The target is the SynChlorMet cassette protein ScmD, and the binder is a nanobody; residues are numbered sequentially along each chain.
Target sequence: MIKSEDKPVRNEMLVLREEFDDWAILFDPDTGEGFGLNPVSVFVWKHLDGQNTMTEITKKVLAHFDETPENAHDEINEFVENLLKKGYAGYET
Starting nanobody, the reference for the first round: EVQLVESGGGLVQPGGSLRLSCVGSGRVISTSIIGWYRQAPGQEPEFLARIKYRGRTEYADSVKGRFTISRDLAKSTVYLQMDYLKPEDTAVYYCNAQRFLLGTDAWGQGTQVTVSS

The two are predicted to dock like this:
């Protein structure tokens, strides 16, 4: 379970291929799998740098995007937890 | 996995009414911008209406005043009320979810609406 003070870091082995209108595909070159990201999830992905807490990432999303759902915090946490489960993100020690 | 299921289509006479439903799995209705689109054979898809995260609605000029989008979050359902239906409203109607954090939009399989005497 991810915590508000955790600072997740993206797996550098994955390739972000940016598409039209700020969309992207997150590509795993070892498995050949692609994972589609929309503009909000691309923004979150780019802030998984080991320097931003989950609280800071959430605040940046809310500041950058004009309209977000009421439960945006929960949705962002769930997205990052899914990345952790897939091995697409982790923690530095 | 996000699923959207439309229902409520059918055959109706000109001037009649139909209410379409779009039931979404999980939290999709509350965490997405939900829209209705239609496509008649040989035509481009047409935007009709959308309801945004906090309940704001938008309508295409072609249906404004006749169609009303609404939602019931407790039932995970978005509705399209269609009044004063015309033969040119005949099409397959699709529900779409533009999700907050995931990549591609989710689409339903569509429901046929036929307006004919």
């Amino acid at each position: 379970m991810i915590k508000s003070e955790d600072k997740p870091v993206r797996n550098e082995m994955l390739v972000l291929r940016e598409e039209f209108d700020d969309w992207a595909i997150l590509f795993d070159p070892d498995t050949g799998e692609g994972f589609g990201l929309n503009p909000v999830s691309v923004f979150v992905w780019k802030h998984l740098d080991g320097q931003n807490t989950m609280t800071e990432i959430t605040k940046k999303v809310l500041a950058h995007f004009d309209e977000t759902p009421e439960n945006a915090h929960d949705e962002i946490n769930e997205f990052v937890e899914n990345l952790l489960k897939k091995g697409y993100a982790g923690y530095e020690t | 996995e996000v699923q959207l299921v439309e229902s409520g289509g059918g055959l109706v006479q000109p001037g009649g009414s139909l209410r379409l439903s779009c039931v979404g799995s999980g939290r999709v209705i509350s965490t997405s911008i939900i829209g209705w689109y239609r496509q008649a054979p040989g035509q481009e898809p047409e935007f009709l209406a959308r309801i945004k995260y906090r309940g704001r609605t938008e309508y295409a000029d072609s249906v404004k005043g006749r169609f009303t989008i609404s939602r019931d979050l407790a039932k995970s359902t978005v509705y399209l009320q269609m009044d004063y239906l015309k033969p040119e409203d005949t099409a397959v109607y699709y529900c779409n979810a533009q999700r907050f954090l995931l990549g591609t939009d989710a689409w339903g399989q569509g429901t046929q609406v036929t307006v004919s005497s």
Nothing here was tested at the bench: the structures and every effect on binding are a model's predictions.

With respect to the target, would you kindly let me know whether the Y53->R/R99->Y/F100->G variant is predicted to be an improvement on the reference?

Result: No, a large predicted step backward, so the starting design remains the reference. There, Y53 in CDR2 lies against target residues E67, T68 and P69, with a backbone hydrogen bond to E67. In CDR3, R99 and F100 each make a backbone hydrogen bond to N38, and the F100 ring covers V40, T68, P69, A72, E75 and I76. The variant has no reliably predicted pose, so its new contacts cannot be read. Glycine has no side chain to replace that ring, which probably hurts, but three substitutions came together and the blame cannot be divided.

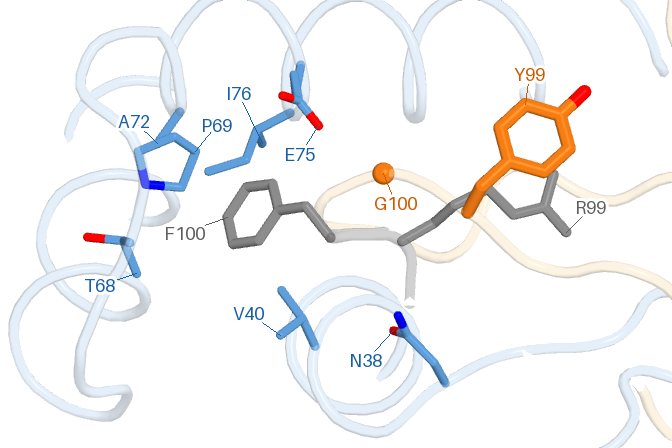
Close-up of R99->Y and F100->G, old side chains gray, new ones orange, and target residues blue, including N38, V40, P69 and E75. Dashes in these pictures mark polar contacts in a single prediction; some don't hold up in repeat predictions, and the text doesn't count them.

Identify the predicted impact of T31->Y/L102->I/D105->S on the binding strength of this binder.

Result: Predicted binding strength decreases, and the reference is unchanged. T31 in CDR1 sits against target E75; Y31 rests on N71 instead. In CDR3, L102 gives up its backbone hydrogen bond to N38, and I102 finds no lasting contact in exchange. Position 105 has none before or after. Elsewhere R99 gains a salt bridge with E75, and F100 reaches V61. The lost hydrogen bond may outweigh these gains, though the round does not isolate it.

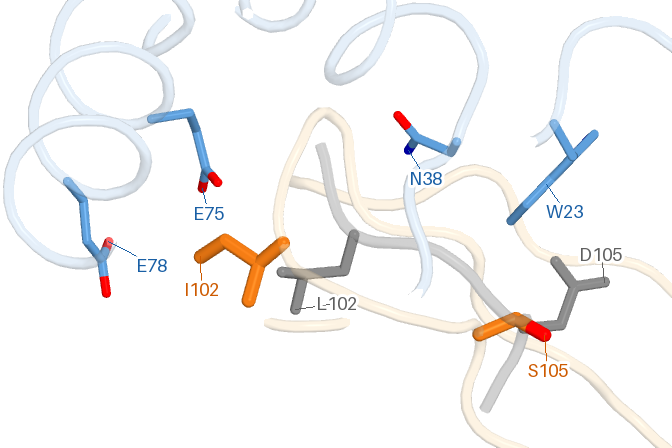
Close-up of L102->I and D105->S, with target residues W23, N38, E75 and E78.

I'd be very thankful if you could tell me whether the K52->R/Y53->F/R54->S variant is predicted to lose or gain affinity relative to the reference.

Result: Neither gain nor loss is predicted, and the reference stays. All three positions are in CDR2. K52 lies against target E67; R52 does too, and adds a salt bridge. F53 keeps every contact of Y53, including the backbone hydrogen bond to E67, so the tyrosine hydroxyl looks dispensable here. R54 loses its side chain's hydrogen bond to the backbone of T68, and S54 only grazes E67. The gain at 52 and the loss at 54 may roughly cancel.

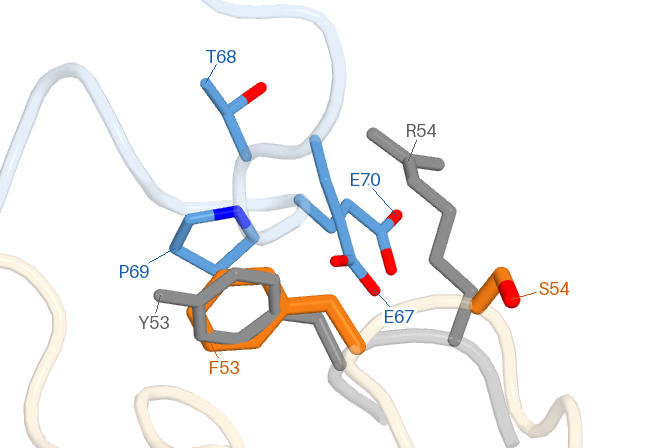
Close-up of Y53->F and R54->S, with target residues E67, T68, P69 and E70.

Is binding to the target predicted to be enhanced by the Y53->F/L101->V/G103->P variant?

Result: No, it is essentially unaltered in the prediction, and the reference stays. F53 reproduces the contacts of Y53. In CDR3, the shorter V101 still packs against target V40, S41, E75, I76 and F79, and its backbone hydrogen bonds now reach N38 and E75 as well as S41. G103 brushes W23, G36, L37 and N38, whereas P103 settles on G36. Around them, T31 moves from E75 to N71, R99 gains a salt bridge with E75, F100 trades E75 for V61, and L102 loses its hydrogen bond to N38. With gains and losses this mixed, a level result is plausible.

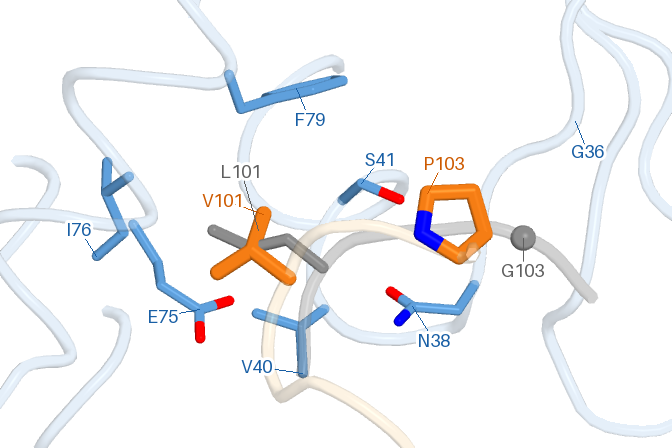
Close-up of L101->V and G103->P, with target residues including G36, N38, S41, E75 and F79.

Might the Y53->S/R54->N/F100->L variant be expected to bind the target more poorly?

Result: Yes, much poorer binding is expected, and the reference is kept. In the reference, Y53 covers target E67, T68 and P69, the R54 side chain bonds to the backbone of T68, and F100 spans the surface from V40 to I76. The model finds no dependable placement for the variant, so what S53, N54 and L100 would touch is unknown. Leucine is greasy like phenylalanine but lacks the flat aromatic ring, and serine at 53 removes a second ring. Losing both may be costly, though neither was tested alone.

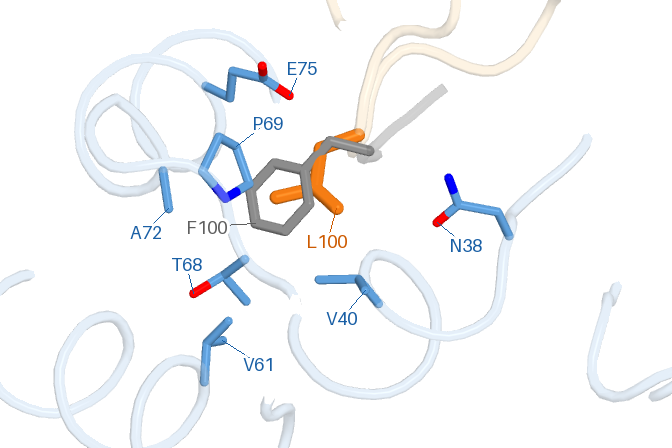
Close-up of F100->L, with target residues including N38, V40, P69, A72 and E75.

With respect to the target, would you kindly let me know whether the R54->S/L101->V/G103->A variant is predicted to be an improvement on the reference?

Result: Yes, a predicted improvement, and this variant becomes the new reference. S54 replaces the R54 bond to T68 with two hydrogen bonds to target E67, one of them from its backbone. V101 keeps its packing on V40, E75 and F79 and its backbone bond to S41, but gives up S41 and I76 as packing partners. A103 packs on W23, G36 and L37, which G103 only brushed. T31 also shifts from E75 to N71, and F100 adds V61. S54 and V101 each appeared earlier in rounds that came out level, so the small, nonpolar side chain of A103 is a plausible contributor, but it is not isolated.

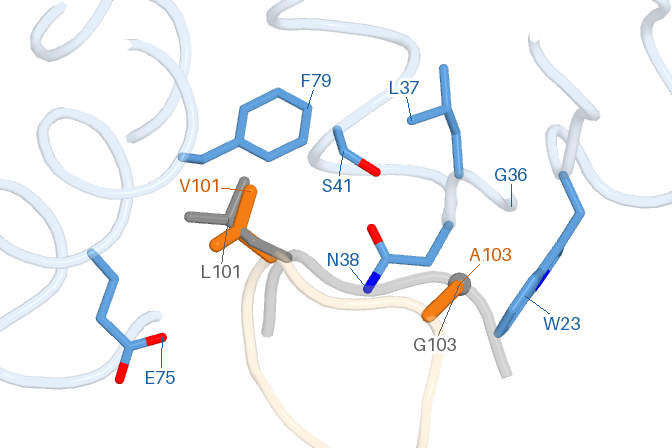
Close-up of L101->V and G103->A, with target residues including W23, G36, L37, S41 and F79.

Identify the predicted impact of S54->K/R56->Y/L102->F on the binding strength of this binder.

Result: Predicted binding strength is unaffected, and the reference stays. In CDR2, K54 keeps the backbone hydrogen bond to target E67 but loses the second one. R56 had salt bridges with D66 and E67, while the uncharged Y56 hardly meets E67. In CDR3, F102 keeps the backbone bond to N38 and newly packs on E78 and F79. R99 exchanges its bond to N38 for salt bridges with E75 and E78, and F100 lets go of E75. New contacts in CDR3 may be paying for charge pairing lost in CDR2.

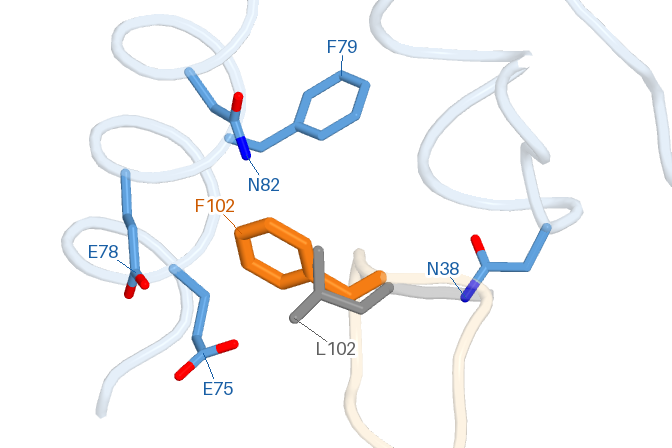
Close-up of L102->F, with target residues N38, E75, E78, F79 and N82.

I'd be very thankful if you could tell me whether the R56->K/F100->T/L102->M variant is predicted to lose or gain affinity relative to the reference.

Result: It is predicted to lose affinity, by a large margin, and the reference stays. The residues replaced are R56, paired with target D66 and E67; F100, whose ring lies over a broad patch from V40 to I76; and L102, bonded through its backbone to N38. No trustworthy pose emerges for the variant. Lysine keeps the positive charge at 56, but threonine is much smaller and more polar than phenylalanine, so position 100 is the likelier weak point. That remains a guess, because the three changed together.

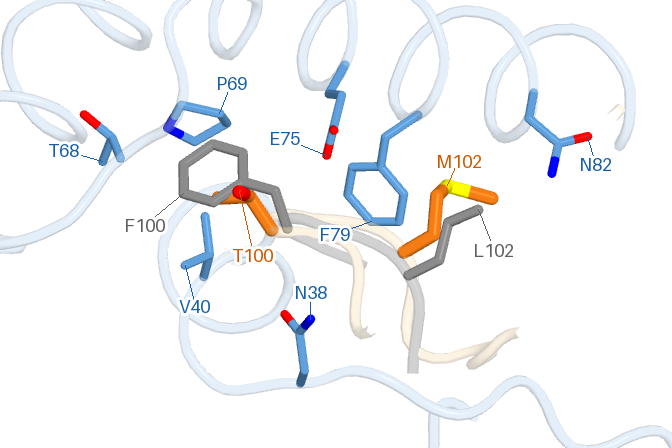
Close-up of F100->T and L102->M, with target residues including N38, V40, P69, E75 and F79.

Is binding to the target predicted to be enhanced by the Y53->D/R56->K/V101->I variant?

Result: No, it is strongly diminished in the prediction, and the reference stays. Y53 lies on target E67, T68 and P69; R56 pairs with D66 and E67; V101 packs on V40, E75 and F79. The model cannot place the variant with confidence. D53 would put a negative charge where the reference meets the acidic E67, and repulsion there is a reasonable suspicion. Isoleucine is only slightly larger than valine, but its own effect cannot be separated out.

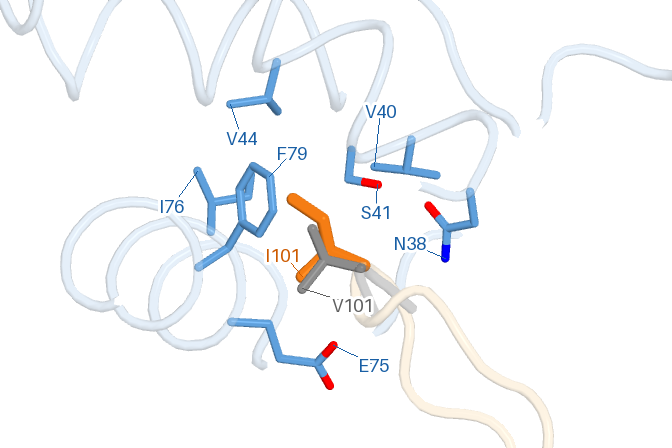
Close-up of V101->I, with target residues including V40, S41, V44, I76 and F79.

Might the R99->I/F100->Q/A103->L variant be expected to bind the target more poorly?

Result: Yes, much poorer binding is expected, and the reference stays. All three substitutions fall in CDR3, where R99 bonds through its backbone to target N38, F100 covers the patch from V40 to I76, and A103 packs on W23, G36 and L37. No convincing pose is predicted, so the replacements' contacts are unknown. Glutamine puts a polar group where an aromatic ring met several nonpolar residues, a likely but unproven cause.

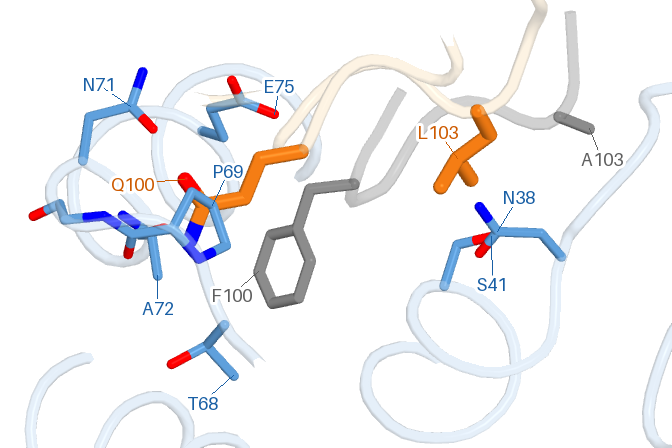
Close-up of F100->Q and A103->L, with the variant laid onto the earlier design's pose and target residues including N38, P69, A72 and E75.

With respect to the target, would you kindly let me know whether the S30->I/Y53->F/R56->Y variant is predicted to be an improvement on the reference?

Result: No, a predicted step backward, and the reference stays. In CDR1, S30 only skims target P69, and I30 has no lasting contact. F53 keeps all the contacts of Y53. Y56 loses both salt bridges, to D66 and E67, and gains nothing steady. In CDR3, F100 drops E75, V101 swaps V40 for I76, and A103 adds N38. The missing positive charge at 56 is the clearest loss, though Y56 also appeared in a round that came out level.

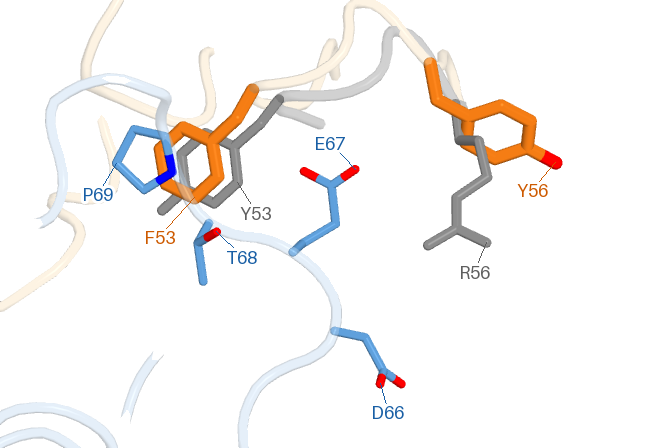
Close-up of Y53->F and R56->Y, with target residues D66, E67, T68 and P69.

Identify the predicted impact of T31->R/R56->A/R99->E on the binding strength of this binder.

Result: Predicted binding strength decreases, and the reference stays. T31 packs on target N71; R31 turns to E75, packing on it and forming a salt bridge. R27 also gains salt bridges with E75 and E78. Against that, A56 has no steady contact in place of the pairing with D66 and E67, and E99 scarcely meets N38, where R99 made a backbone hydrogen bond. Removing two positive charges from a binder that faces so many acidic residues probably costs more than R31 returns.

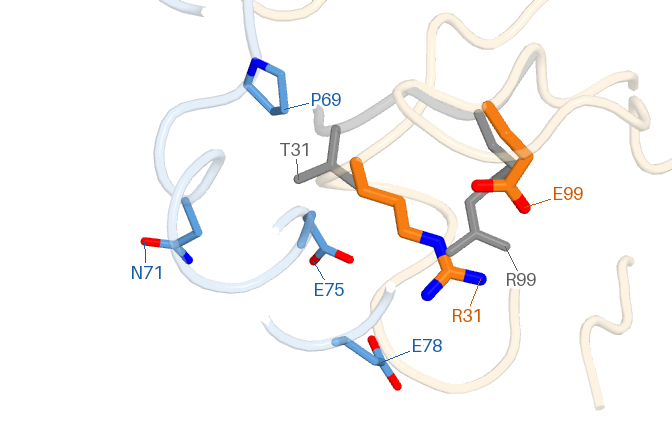
Close-up of T31->R and R99->E, with target residues P69, N71, E75 and E78.

I'd be very thankful if you could tell me whether the S30->Y/T31->G/Y53->R variant is predicted to lose or gain affinity relative to the reference.

Result: It is predicted to lose affinity, and heavily; the reference stays. S30 grazes target P69, T31 packs on N71, and Y53 covers E67, T68 and P69 while its backbone bonds to E67. The variant's pose is too uncertain to interpret. Arginine could in principle attract E67, yet it lacks the aromatic ring that Y53 lays on this patch. That may matter, but G31 and Y30 could share the blame.

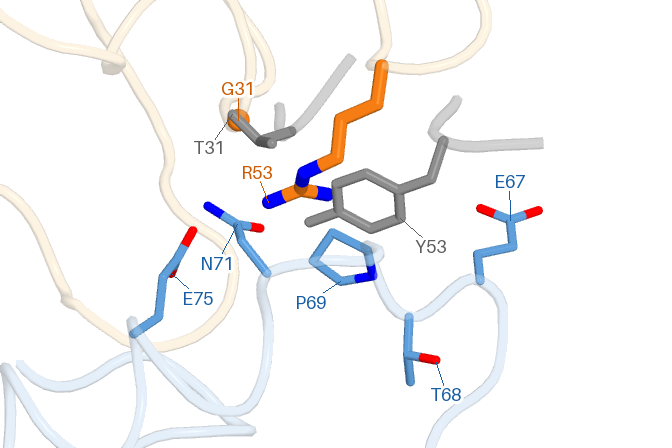
Close-up of T31->G and Y53->R, with target residues E67, T68, P69, N71 and E75.

Is binding to the target predicted to be enhanced by the Y53->P/F100->A/A103->R variant?

Result: No, it is greatly diminished in the prediction, and the reference stays. Two aromatic side chains go at once: Y53, which lies over target E67, T68 and P69, and F100, which covers the patch from V40 to I76. A103, packed on W23, G36 and L37, becomes a long, charged arginine. The model offers no pose worth reading. Losing both rings is a likely cause, but the round cannot separate it from the change at 103.

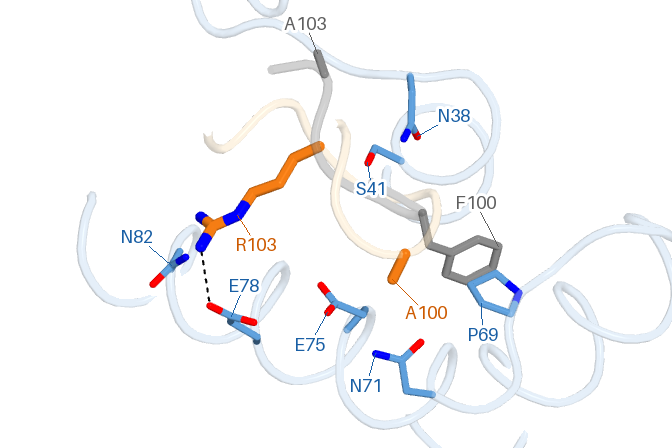
Close-up of F100->A and A103->R, with target residues including N38, S41, P69, E75 and E78.

Might the S54->E/L102->H/A103->W variant be expected to bind the target more poorly?

Result: Yes, much poorer binding is expected, and the reference stays. S54 makes two hydrogen bonds to target E67, L102 bonds through its backbone to N38, and A103 packs on W23, G36 and L37. No settled pose is predicted for the replacements. E54 would set one negative charge near another at E67, which is probably unfavorable; the far bulkier W103 is another suspect, and the round does not choose between them.

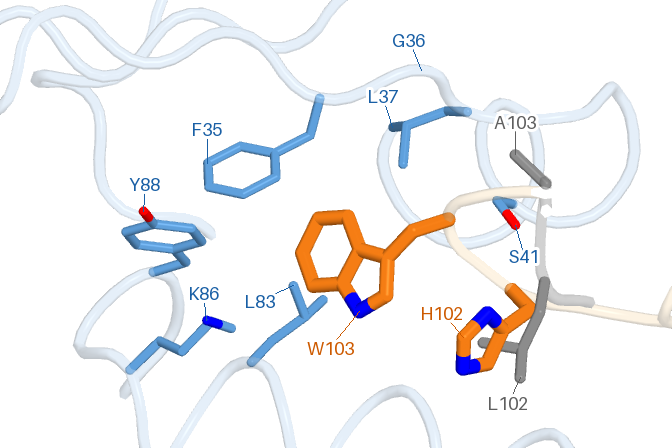
Close-up of L102->H and A103->W, with target residues including F35, G36, L37, S41 and Y88.

With respect to the target, would you kindly let me know whether the S30->R/S32->H/L102->F variant is predicted to be an improvement on the reference?

Result: Yes, a predicted improvement, and all three substitutions are carried into the reference. In CDR1, R30 packs on target E70, where S30 only skimmed P69, and T31 now touches E70 too. Position 32 has no steady contact before or after, so the contacts give H32 no clear role. In CDR3, F102 keeps the backbone bond to N38 and adds packing on E78, F79 and N82. R99 gives up its bond to N38 for salt bridges with E75 and E78. The larger aromatic side chain at 102 plausibly helps, but F102 also appeared in a level round, so the gain belongs to the set.

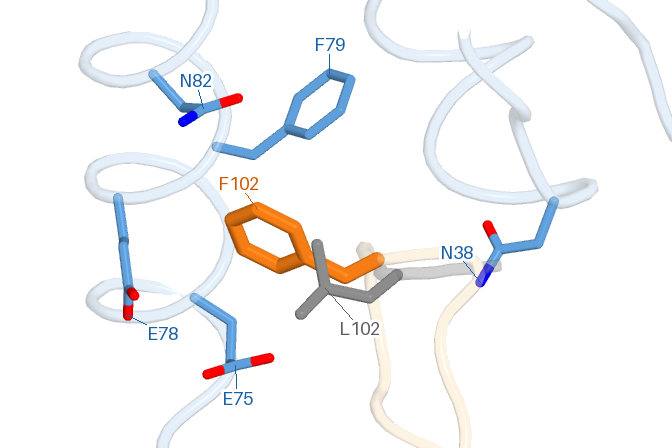
Close-up of L102->F, with target residues N38, E75, E78, F79 and N82.

This last variant is the best design overall, predicted to be far better than the start. It carries S30->R, S32->H, R54->S, L101->V, L102->F and G103->A.
Final nanobody sequence: EVQLVESGGGLVQPGGSLRLSCVGSGRVIRTHIIGWYRQAPGQEPEFLARIKYSGRTEYADSVKGRFTISRDLAKSTVYLQMDYLKPEDTAVYYCNAQRFVFATDAWGQGTQVTVSS

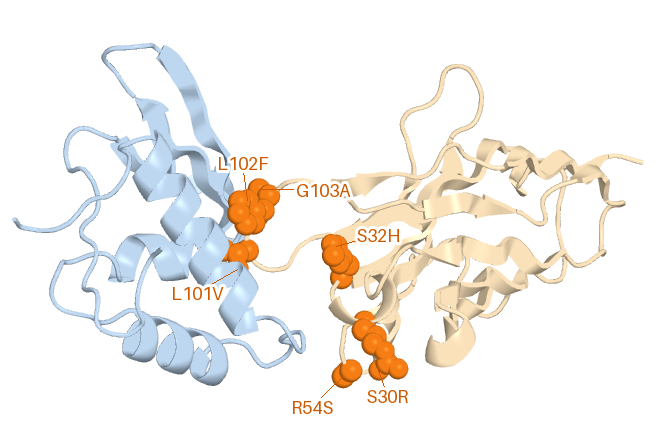
The whole final complex, target pale blue and binder pale orange, with side chains that differ from the start shown as orange spheres.

What does this target want from a binder? The predictions favor aromatic side chains at two positions above all. F100 covers the nonpolar patch around V40, P69, A72 and I76, and all five rounds that replaced it, with G, L, T, Q or A, fell far behind. At 53, phenylalanine preserves tyrosine's contacts, while every round with R, S, D or P there did badly. None of these losses was tested as a single substitution.

The target's acidic residues favor positive charge opposite them. R99 can pair with E75 and E78, and no round replacing it held level. R56 pairs with D66 and E67; the rounds that changed it came out level at best, even with lysine, so charge alone may not suffice. R30 belongs to the best design, while I30 and Y30 came in losing sets. Negative charge is best avoided: D53, E54 and E99 all appeared in rounds predicted to be worse.

Smaller contacts need the right size. Position 103 seems to suit alanine against W23, G36 and L37; proline came out level, and the rounds with L, R or W fared far worse. Valine at 101 is well tolerated, and serine at 54 can bond to E67. At 102, phenylalanine adds packing on F79 and its neighbors, while the rounds with I, M or H lost ground. Because substitutions always came in threes, these remain preferences to test one at a time.